# Recognizing a SET domain-containing protein with a helical minibinder

A surface that mixes aromatic rings, charged side chains and exposed backbone poses a matching problem: its partner must cover the nonpolar patches without stranding polar groups away from water. The target here, a SET domain-containing protein from Bacteroidota, offered such a surface to a 69-residue minibinder. Nothing was measured, and all structures and effects on binding came from computational prediction.

Target sequence: MTIKPQYLEIKTSQLPGAGLGLFTRVFIPSGSLVIEYKGVVTTWEAVRDQIHNDYIYYLSSRHVIDAGPTPKALARYANDAKGIKQVPGINNNCIFKKLNGRIYIKARVDILPGSELFVSYGKQYWDTARNNAEIEKRRKEEEVREAARRQVEEEEKDKH

Starting binder: MESLYDIAQNYLKRIREVAEKGDPNAKEEALELLDEFLKKADKRGDDEDESFFQFAFRLMFQIISRIER

Computed backbone of the complex, before any changes:
Amino acid sequence: MTIKPQYLEIKTSQLPGAGLGLFTRVFIPSGSLVIEYKGVVTTWEAVRDQIHNDYIYYLSSRHVIDAGPTPKALARYANDAKGIKQVPGINNNCIFKKLNGRIYIKARVDILPGSELFVSYGKQYWDTARNNAEIEKRRKEEEVREAARRQVEEEEKDKH
Amino acid sequence: MESLYDIAQNYLKRIREVAEKGDPNAKEEALELLDEFLKKADKRGDDEDESFFQFAFRLMFQIISRIER
């Protein structure tokens, strides 16, 4: 059971530079399905050349949801709160949920009336993966610096 | 067994390399790599894999869009 569209509204996002966002006028309990990600149902072949289309949701090669031509579909306005620069106090409160071949925005936590809906595109998972890659990069850089220090120390010992 | 994360990192690297090299067919080569990634990722299982897949897909598509400009 999803929230009726009349209880959702589009207005300026709290995220600087994000443009429009999706807001709720009502309380949404944790675990509730909020709204379906609607668009033109098509195939990957039909859209693969539309490389500037930011609104493609890929389920399978024969099941693509293209919200590019549907500006009235509300779910496309939900932003992800977790970019490179994050605003303190603004966090994702929703996640995408695949159910019966459809994509929904689902509440992760209780959401108060007036709140902006922010949908995680797996940011927590991506943050962990990004952090691991960054840790490995730093570890490699430290190994290079450590090897350089040892080289200098060994050269100094050889002079003595 | 190769995880979805490992598959995505492999294809991201290869798509970036094609984009940087700039051969005359770079866009179509990169799209063919994306097609392969999508086929390999077709059997993703849970909500975490789904969210990660959508991010990886969008990132690959964004990289390809820059080849034409």

Each candidate carried replacements in the binder and was compared with the baseline, the best design up to that point.

## The surface around target W44 and Y58

The first candidate was E32→R + E50→K. Binder E32, in helix 2, had grazed target R48, while E50, in helix 3, had brushed target Y57, Y58, L59 and I103. The mutant was expected to bind less avidly than the baseline. R32 still grazed target R48, K50 brushed only target L59, and binder R44 lost its hydrogen bonds to the backbone of target Y58 and L59. Those lost bonds, or the new positive charge near R48, may have been responsible, but the two reversals were not separated.

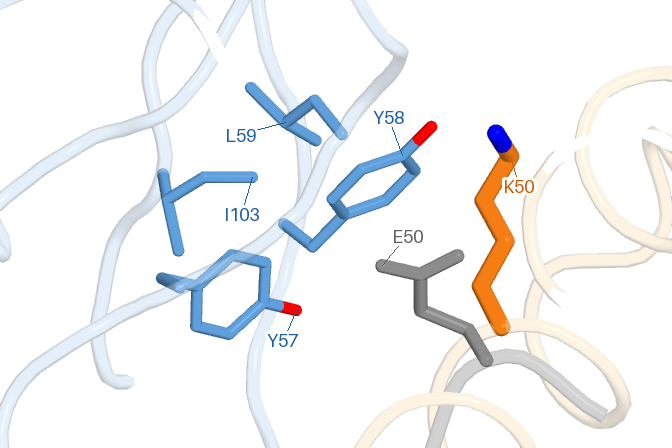
E50→K near target Y57, Y58, L59 and I103, with the old side chain gray, the new one orange and target residues blue. These views use one predicted model apiece and draw its polar contacts as dashes; the text goes by what most predictions agree on, which may be fewer bonds.

Next came L38→Y + F53→L. Binder L38, in helix 2, had rested against target W44 and Y58, and F53, in helix 3, against the same tyrosine. For binding, the pair was predicted to be very harmful. The binder could not be placed reliably. A bulky tyrosine may have crowded the space between the target's rings, although this candidate alone could not apportion blame.

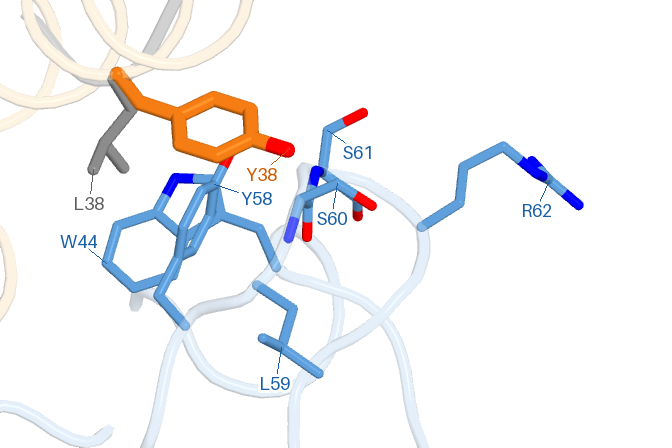
L38→Y near target W44 and Y58, with the variant laid onto the earlier pose.

F57→L altered a helix 3 ring that had lain against target W44, I56 and Y58. Relative to the baseline, it weakened the predicted association. The position of the binder again became uncertain. Leucine is hydrophobic too, but probably lacked the breadth to span this patch.

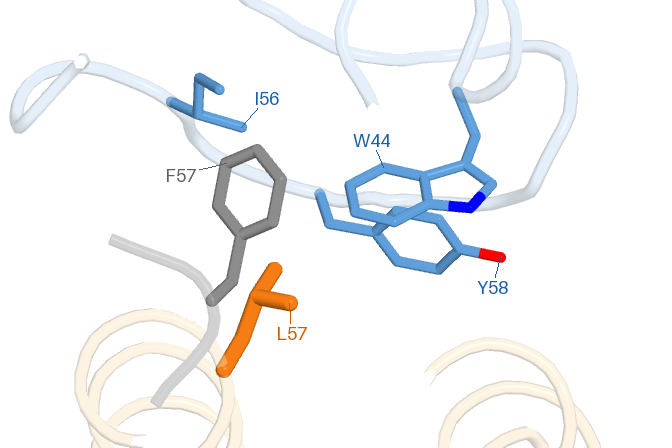
F57→L beside target W44, I56 and Y58.

## The region of target Y121 and Y125

F52→Y added a hydroxyl to a helix 3 ring that had contacted target Y125 and W126. The complex was likely no tighter or looser than the baseline's. Y52 met target Q124, Y125 and T128, hydrogen-bonding to the threonine, and binder Y5, R16 and D47 picked up contacts elsewhere. A hydrogen bond at an exposed edge often just replaces one to water, which may explain the lack of gain.

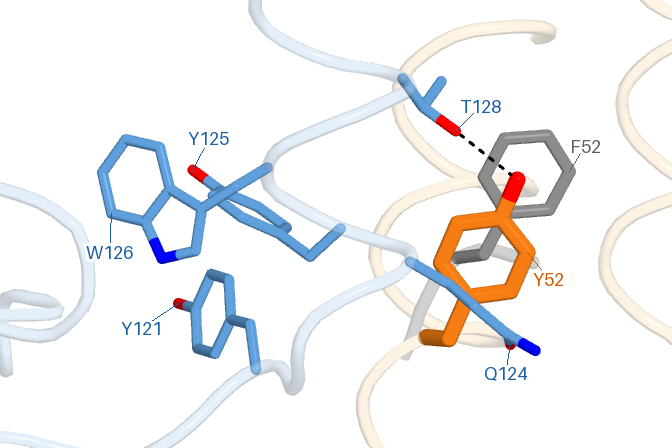
F52→Y among target Q124, Y125, W126 and T128.

R58→L removed a helix 3 charge that had only skirted target Y37, D54, I56, Y57 and Y121. The mutant was expected to bind much as the baseline did. L58 and binder Q54 both settled against target Y121, while binder R44 lost its hydrogen bond to the target Y58 backbone. Gain and loss may have cancelled.

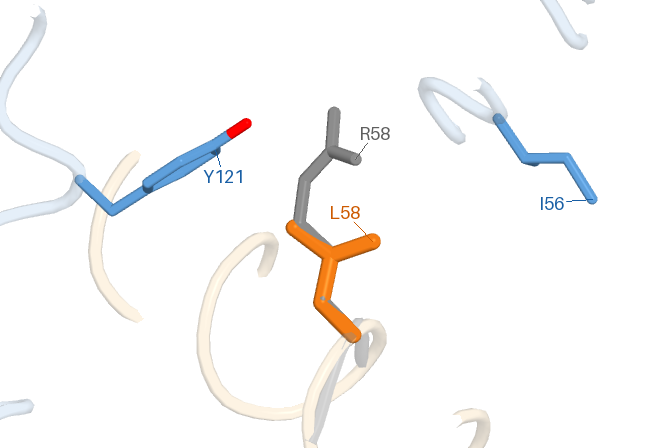
R58→L near target I56 and Y121, with the old binder laid onto the new pose.

L38→E + F52→H changed both the binder leucine touching target W44 and Y58 and the phenylalanine touching target Y125 and W126. The combination was computed to harm binding. No dependable arrangement of the complex emerged. Burying a carboxylate against aromatic rings is costly and offered a plausible cause, but the histidine could also have contributed.

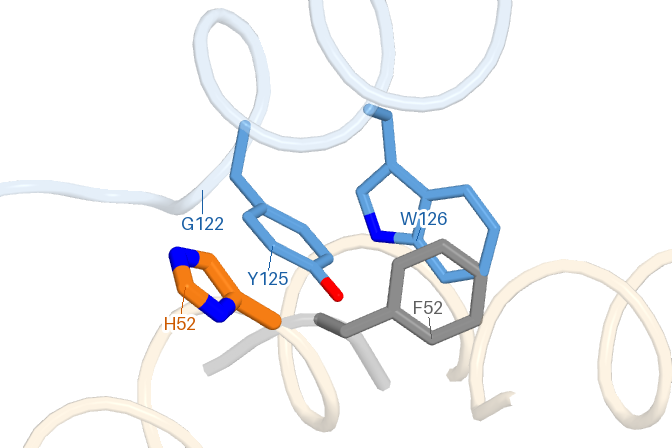
F52→H near target G122, Y125 and W126.

## Along binder helix 3

L59→A shortened a binder side chain that had made no lasting contact with the target. It strengthened the predicted association, and this candidate became the baseline. A59 had no lasting contact either, so the contacts did not explain the gain. Alanine's preference for helices, or its smaller bulk, might have helped indirectly.

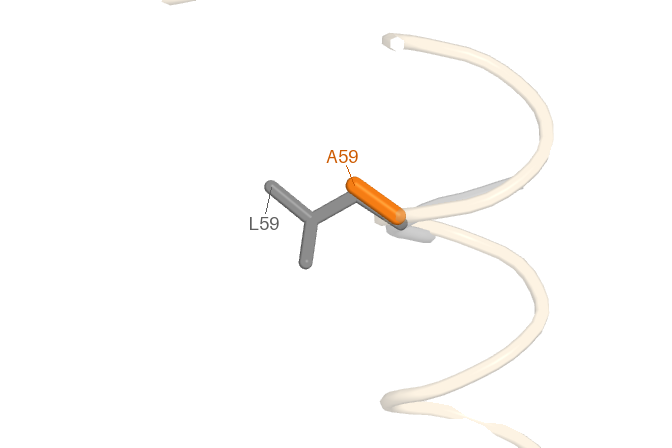
L59→A, with no target residue close enough to be drawn.

F57→L was then tried on this new baseline, again replacing the binder ring that met target W44, I56 and Y58. The resulting complex was likely far looser. L57 reached only target Y58, and a new contact between binder I64 and target I51 did not compensate. This supported the inference that the full ring was needed to bridge the patch.

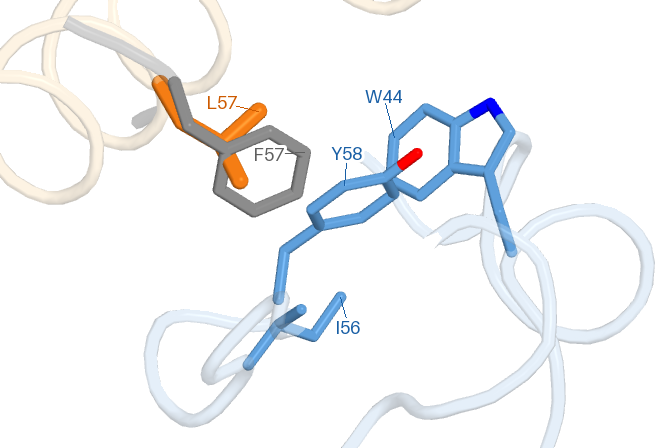
F57→L in the A59 background, beside target W44, I56 and Y58.

In S51→E + R66→F, the binder serine had hydrogen-bonded to the backbone of target S120, whereas the arginine had held no steady contact. The mutant was expected to bind more avidly, and both replacements were carried forward. E51 only grazed target S120, and F66 found no consistent partner. The binder shifted, bringing its I64 against target I51 while losing the bond from its R44 to the target Y58 backbone and the contact of its F61 with target R48. The new seating may have mattered, but neither replacement could be credited alone.

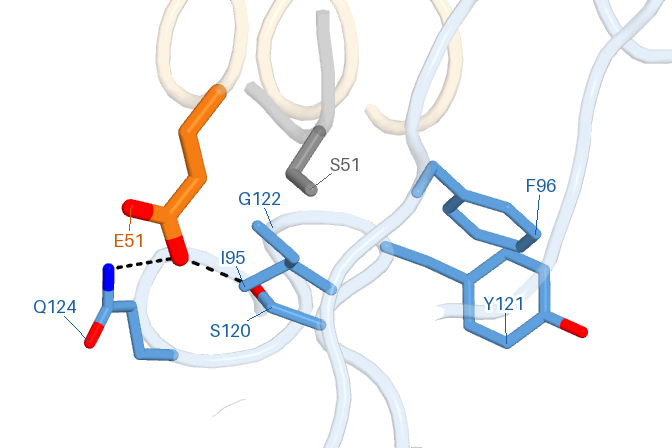
S51→E near target F96, S120 and Y121.

F53→L, now by itself, replaced the binder ring lying against target Y58. It was predicted to be inconsequential for binding. L53 kept that contact, and hydrogen bonds appeared from binder D42 to target S61 and from binder R58 to the target D54 backbone. Aromaticity seemed dispensable here. That pointed to L38→Y as the likelier culprit in the earlier pair, although the baseline had since changed.

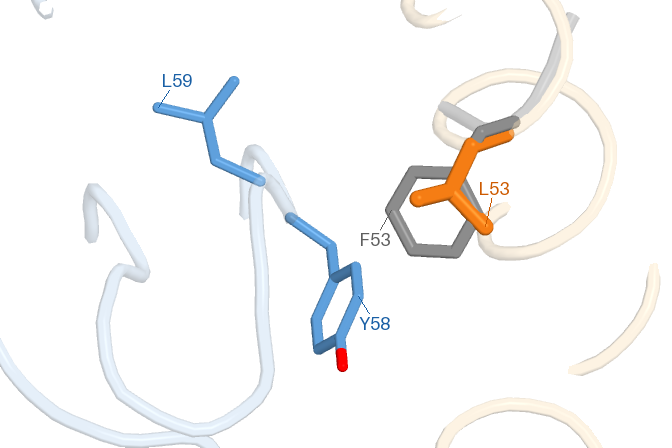
F53→L beside target Y58 and L59, with the old binder laid onto the new pose.

## Binder helix 2 against target W44, R48 and I51

L31→Q put an amide in place of a binder leucine that had nestled against target R48 and I51. Relative to the baseline, it greatly weakened the modelled association. Q31 merely brushed target R48, D49 and I51. Binder E28 lost its salt bridge to R48, and binder K27 its contact with I51. The leucine had probably supplied a nonpolar seat for the isoleucine and the arginine's hydrocarbon stem, holding the neighboring ion pair in register.

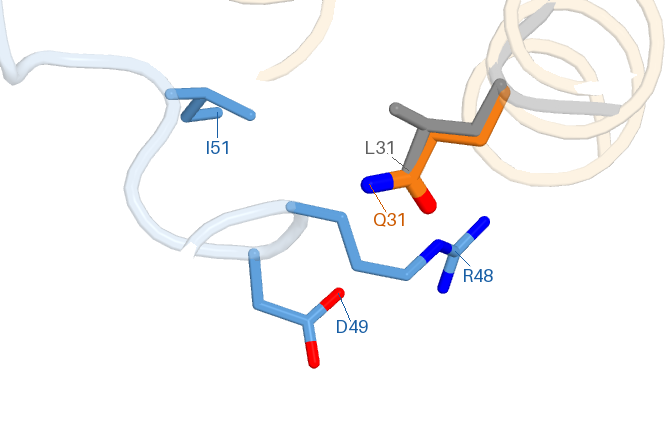
L31→Q near target R48, D49 and I51, with the old binder laid onto the new pose.

L34→I exchanged a binder leucine touching target W44 for its isomer. The complex was likely looser than the baseline's. I34 still touched the tryptophan, and binder Q62, S65 and F66 gained contacts, but binder D42 lost its hydrogen bond to the target S61 backbone. The contacts gave no clear explanation; branching nearer the backbone may have suited the helix or the fit less well.

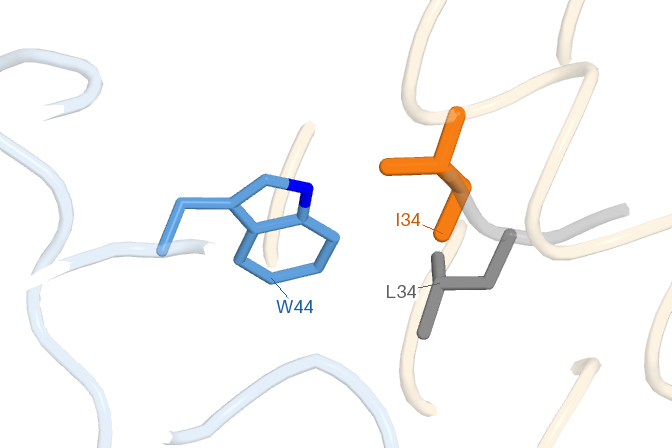
L34→I beside target W44.

In E28→I + L38→I, the binder glutamate had formed a salt bridge with target R48 while sitting near the like charge of target D49, and the leucine had contacted target W44 and Y58. The mutant was expected to bind far less avidly. Its placement could not be predicted with confidence. Losing the ion pair, reshaping the nonpolar contact, or both could have been responsible.

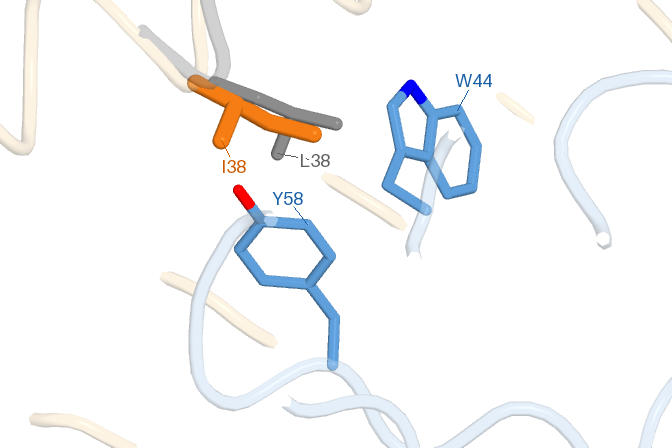
L38→I near target W44 and Y58, with the variant laid onto the earlier pose.

K27→W replaced a binder lysine that had leaned on target I51. For binding, the change was computed to be harmful. W27 contacted target D49 and I51, but the binder moved, losing the salt bridge from its E28 to target R48 and the contact of its I64 with I51. The rigid indole seemingly made room for itself at its neighbors' expense.

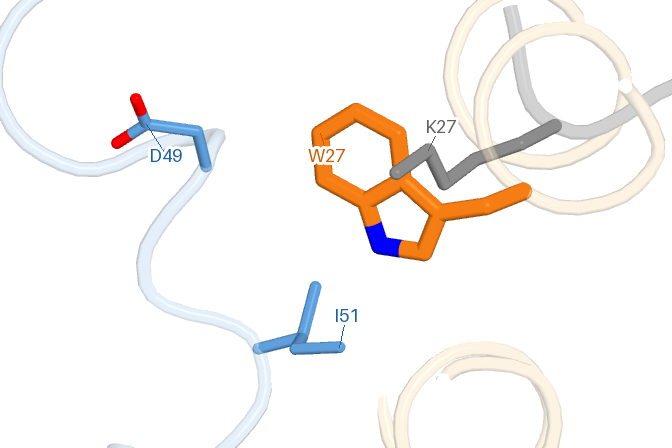
K27→W beside target D49 and I51.

## Binder helix 3 between target I51 and W126

F61→N replaced a binder ring surrounded by target W44, Q50, I51 and I56. It greatly weakened the predicted association. N61 hydrogen-bonded to the target N53 backbone but gave up the ring's contacts, while binder K27 lost target I51 and binder D42 its bond to the target S61 backbone. The short polar side chain probably left too much nonpolar surface uncovered.

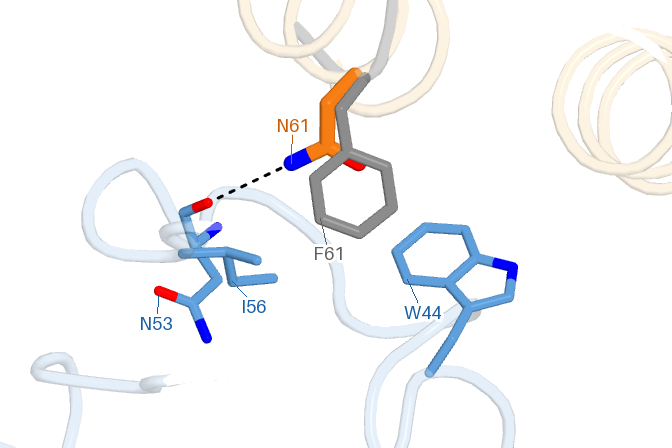
F61→N near target W44, N53 and I56, with the old binder laid onto the new pose.

F61→M placed a flexible thioether among the same target residues. The complex was likely about as tight as the baseline's, which was retained. M61 kept contact with target W44 and I51, suggesting that length and nonpolar surface could substitute for a ring.

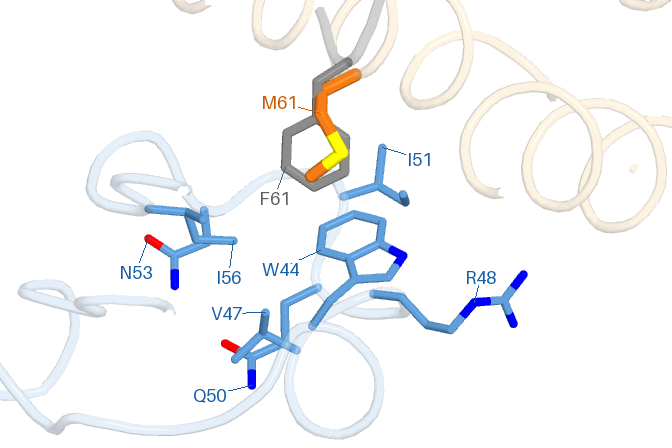
F61→M among target W44, Q50, I51 and I56.

Q62→W enlarged a binder side chain that had rested on target W126. The mutant was expected to bind just as the baseline did. W62 met the same tryptophan and found no further partner, so its extra surface apparently went unused.

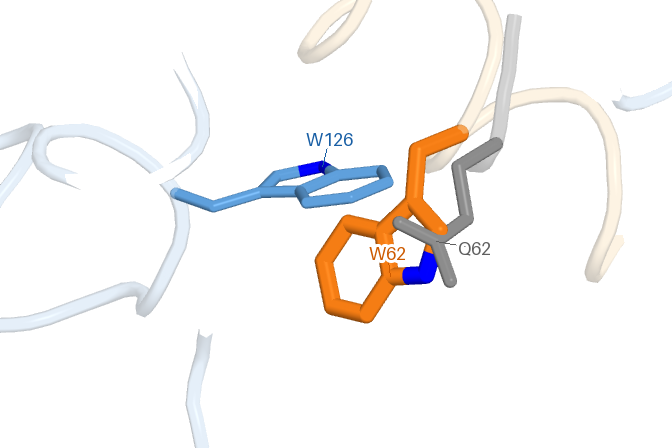
Q62→W beside target W126.

F55→S removed a binder ring that had lain over target G122 and Y125. It was predicted to benefit binding and was adopted into the baseline. S55 stayed against target G122, hydrogen-bonding to the backbone of target Y121, G122, Q124 and Y125 and to the Q124 side chain. Binder F52, F61 and F66 gained contacts with target Q124, R48 and I135, respectively, although binder R58 left target Y121. A small hydroxyl-bearing residue probably let this stretch of target approach and satisfied backbone groups that a ring could not.

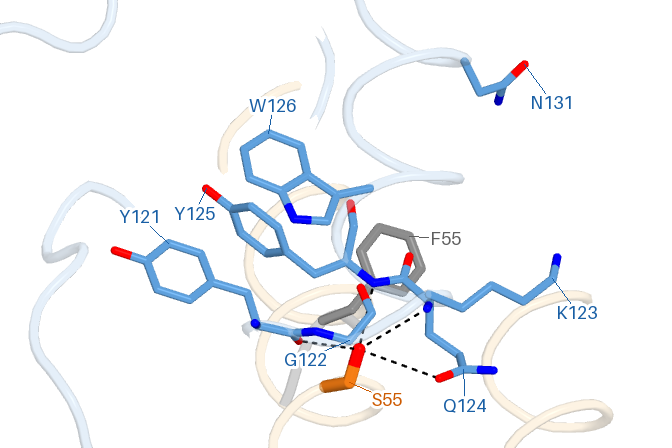
F55→S near target Y121, G122, Q124 and Y125.

F61→K introduced a charge where the binder ring now touched target W44, R48, Q50, I51 and I56. It did not appreciably alter the modelled association, and phenylalanine stayed. K61 lay against target I51 and hydrogen-bonded to the target N53 backbone, while peripheral contacts were both gained and lost. Asparagine had also bonded to that backbone, so lysine's long hydrocarbon stem, reaching I51 as methionine had, was the likelier reason it was tolerated.

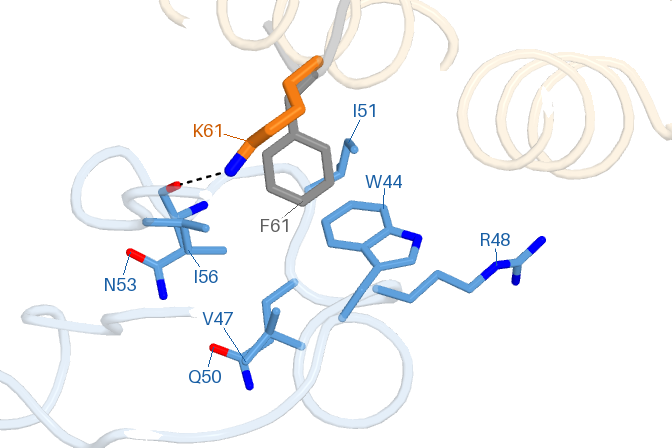
F61→K among target W44, R48, I51, N53 and I56.

## The assembled interface

The best design overall carried S51→E + F55→S + L59→A + R66→F. It was predicted to bind far better than the starting binder, with a confidently modelled interface.

Final binder: MESLYDIAQNYLKRIREVAEKGDPNAKEEALELLDEFLKKADKRGDDEDEEFFQSAFRAMFQIISFIER

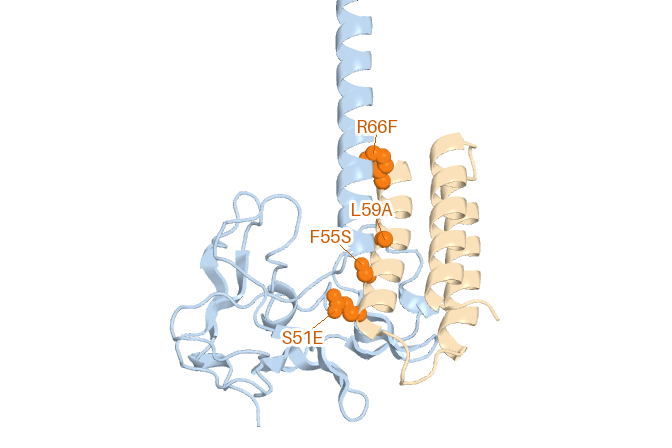
The final complex, with the target pale blue, the binder pale orange and side chains differing from the start as orange spheres.

The predictions favored nonpolar cover for target W44, I51, I56 and Y58. Binder position 57 needed its phenylalanine, and positions 31 and 34 preferred leucine. Leucine also remained the safest choice at 38, though it was only ever replaced in pairs. Position 61 accepted phenylalanine, methionine or lysine, all long enough to reach target I51, and position 53 accepted leucine as well as phenylalanine.

Polar recognition complemented this core. In the final model, binder E28 and D35 paired with target R48, D35 also bonded to target W44, and Q54 bonded to the target Y58 backbone. The backbone around target G122 favored a small hydrogen-bonding serine at binder position 55. Alanine was preferred at 59, and E51 with F66 was supported only as a pair, ultimately bonding to target S120 and lying against target N132, I135, E136 and R139, respectively.

The predictions argued against shrinking binder F57, placing amides at 31 or 61, putting tryptophan at 27, and reversing the charges at 32 and 50 together. Changes that broke the bridge from binder E28 to target R48 also fared poorly. Extra contacts at the margins did not ensure tighter predicted binding; this target favored side chains matched in size and polarity to the patch beneath them.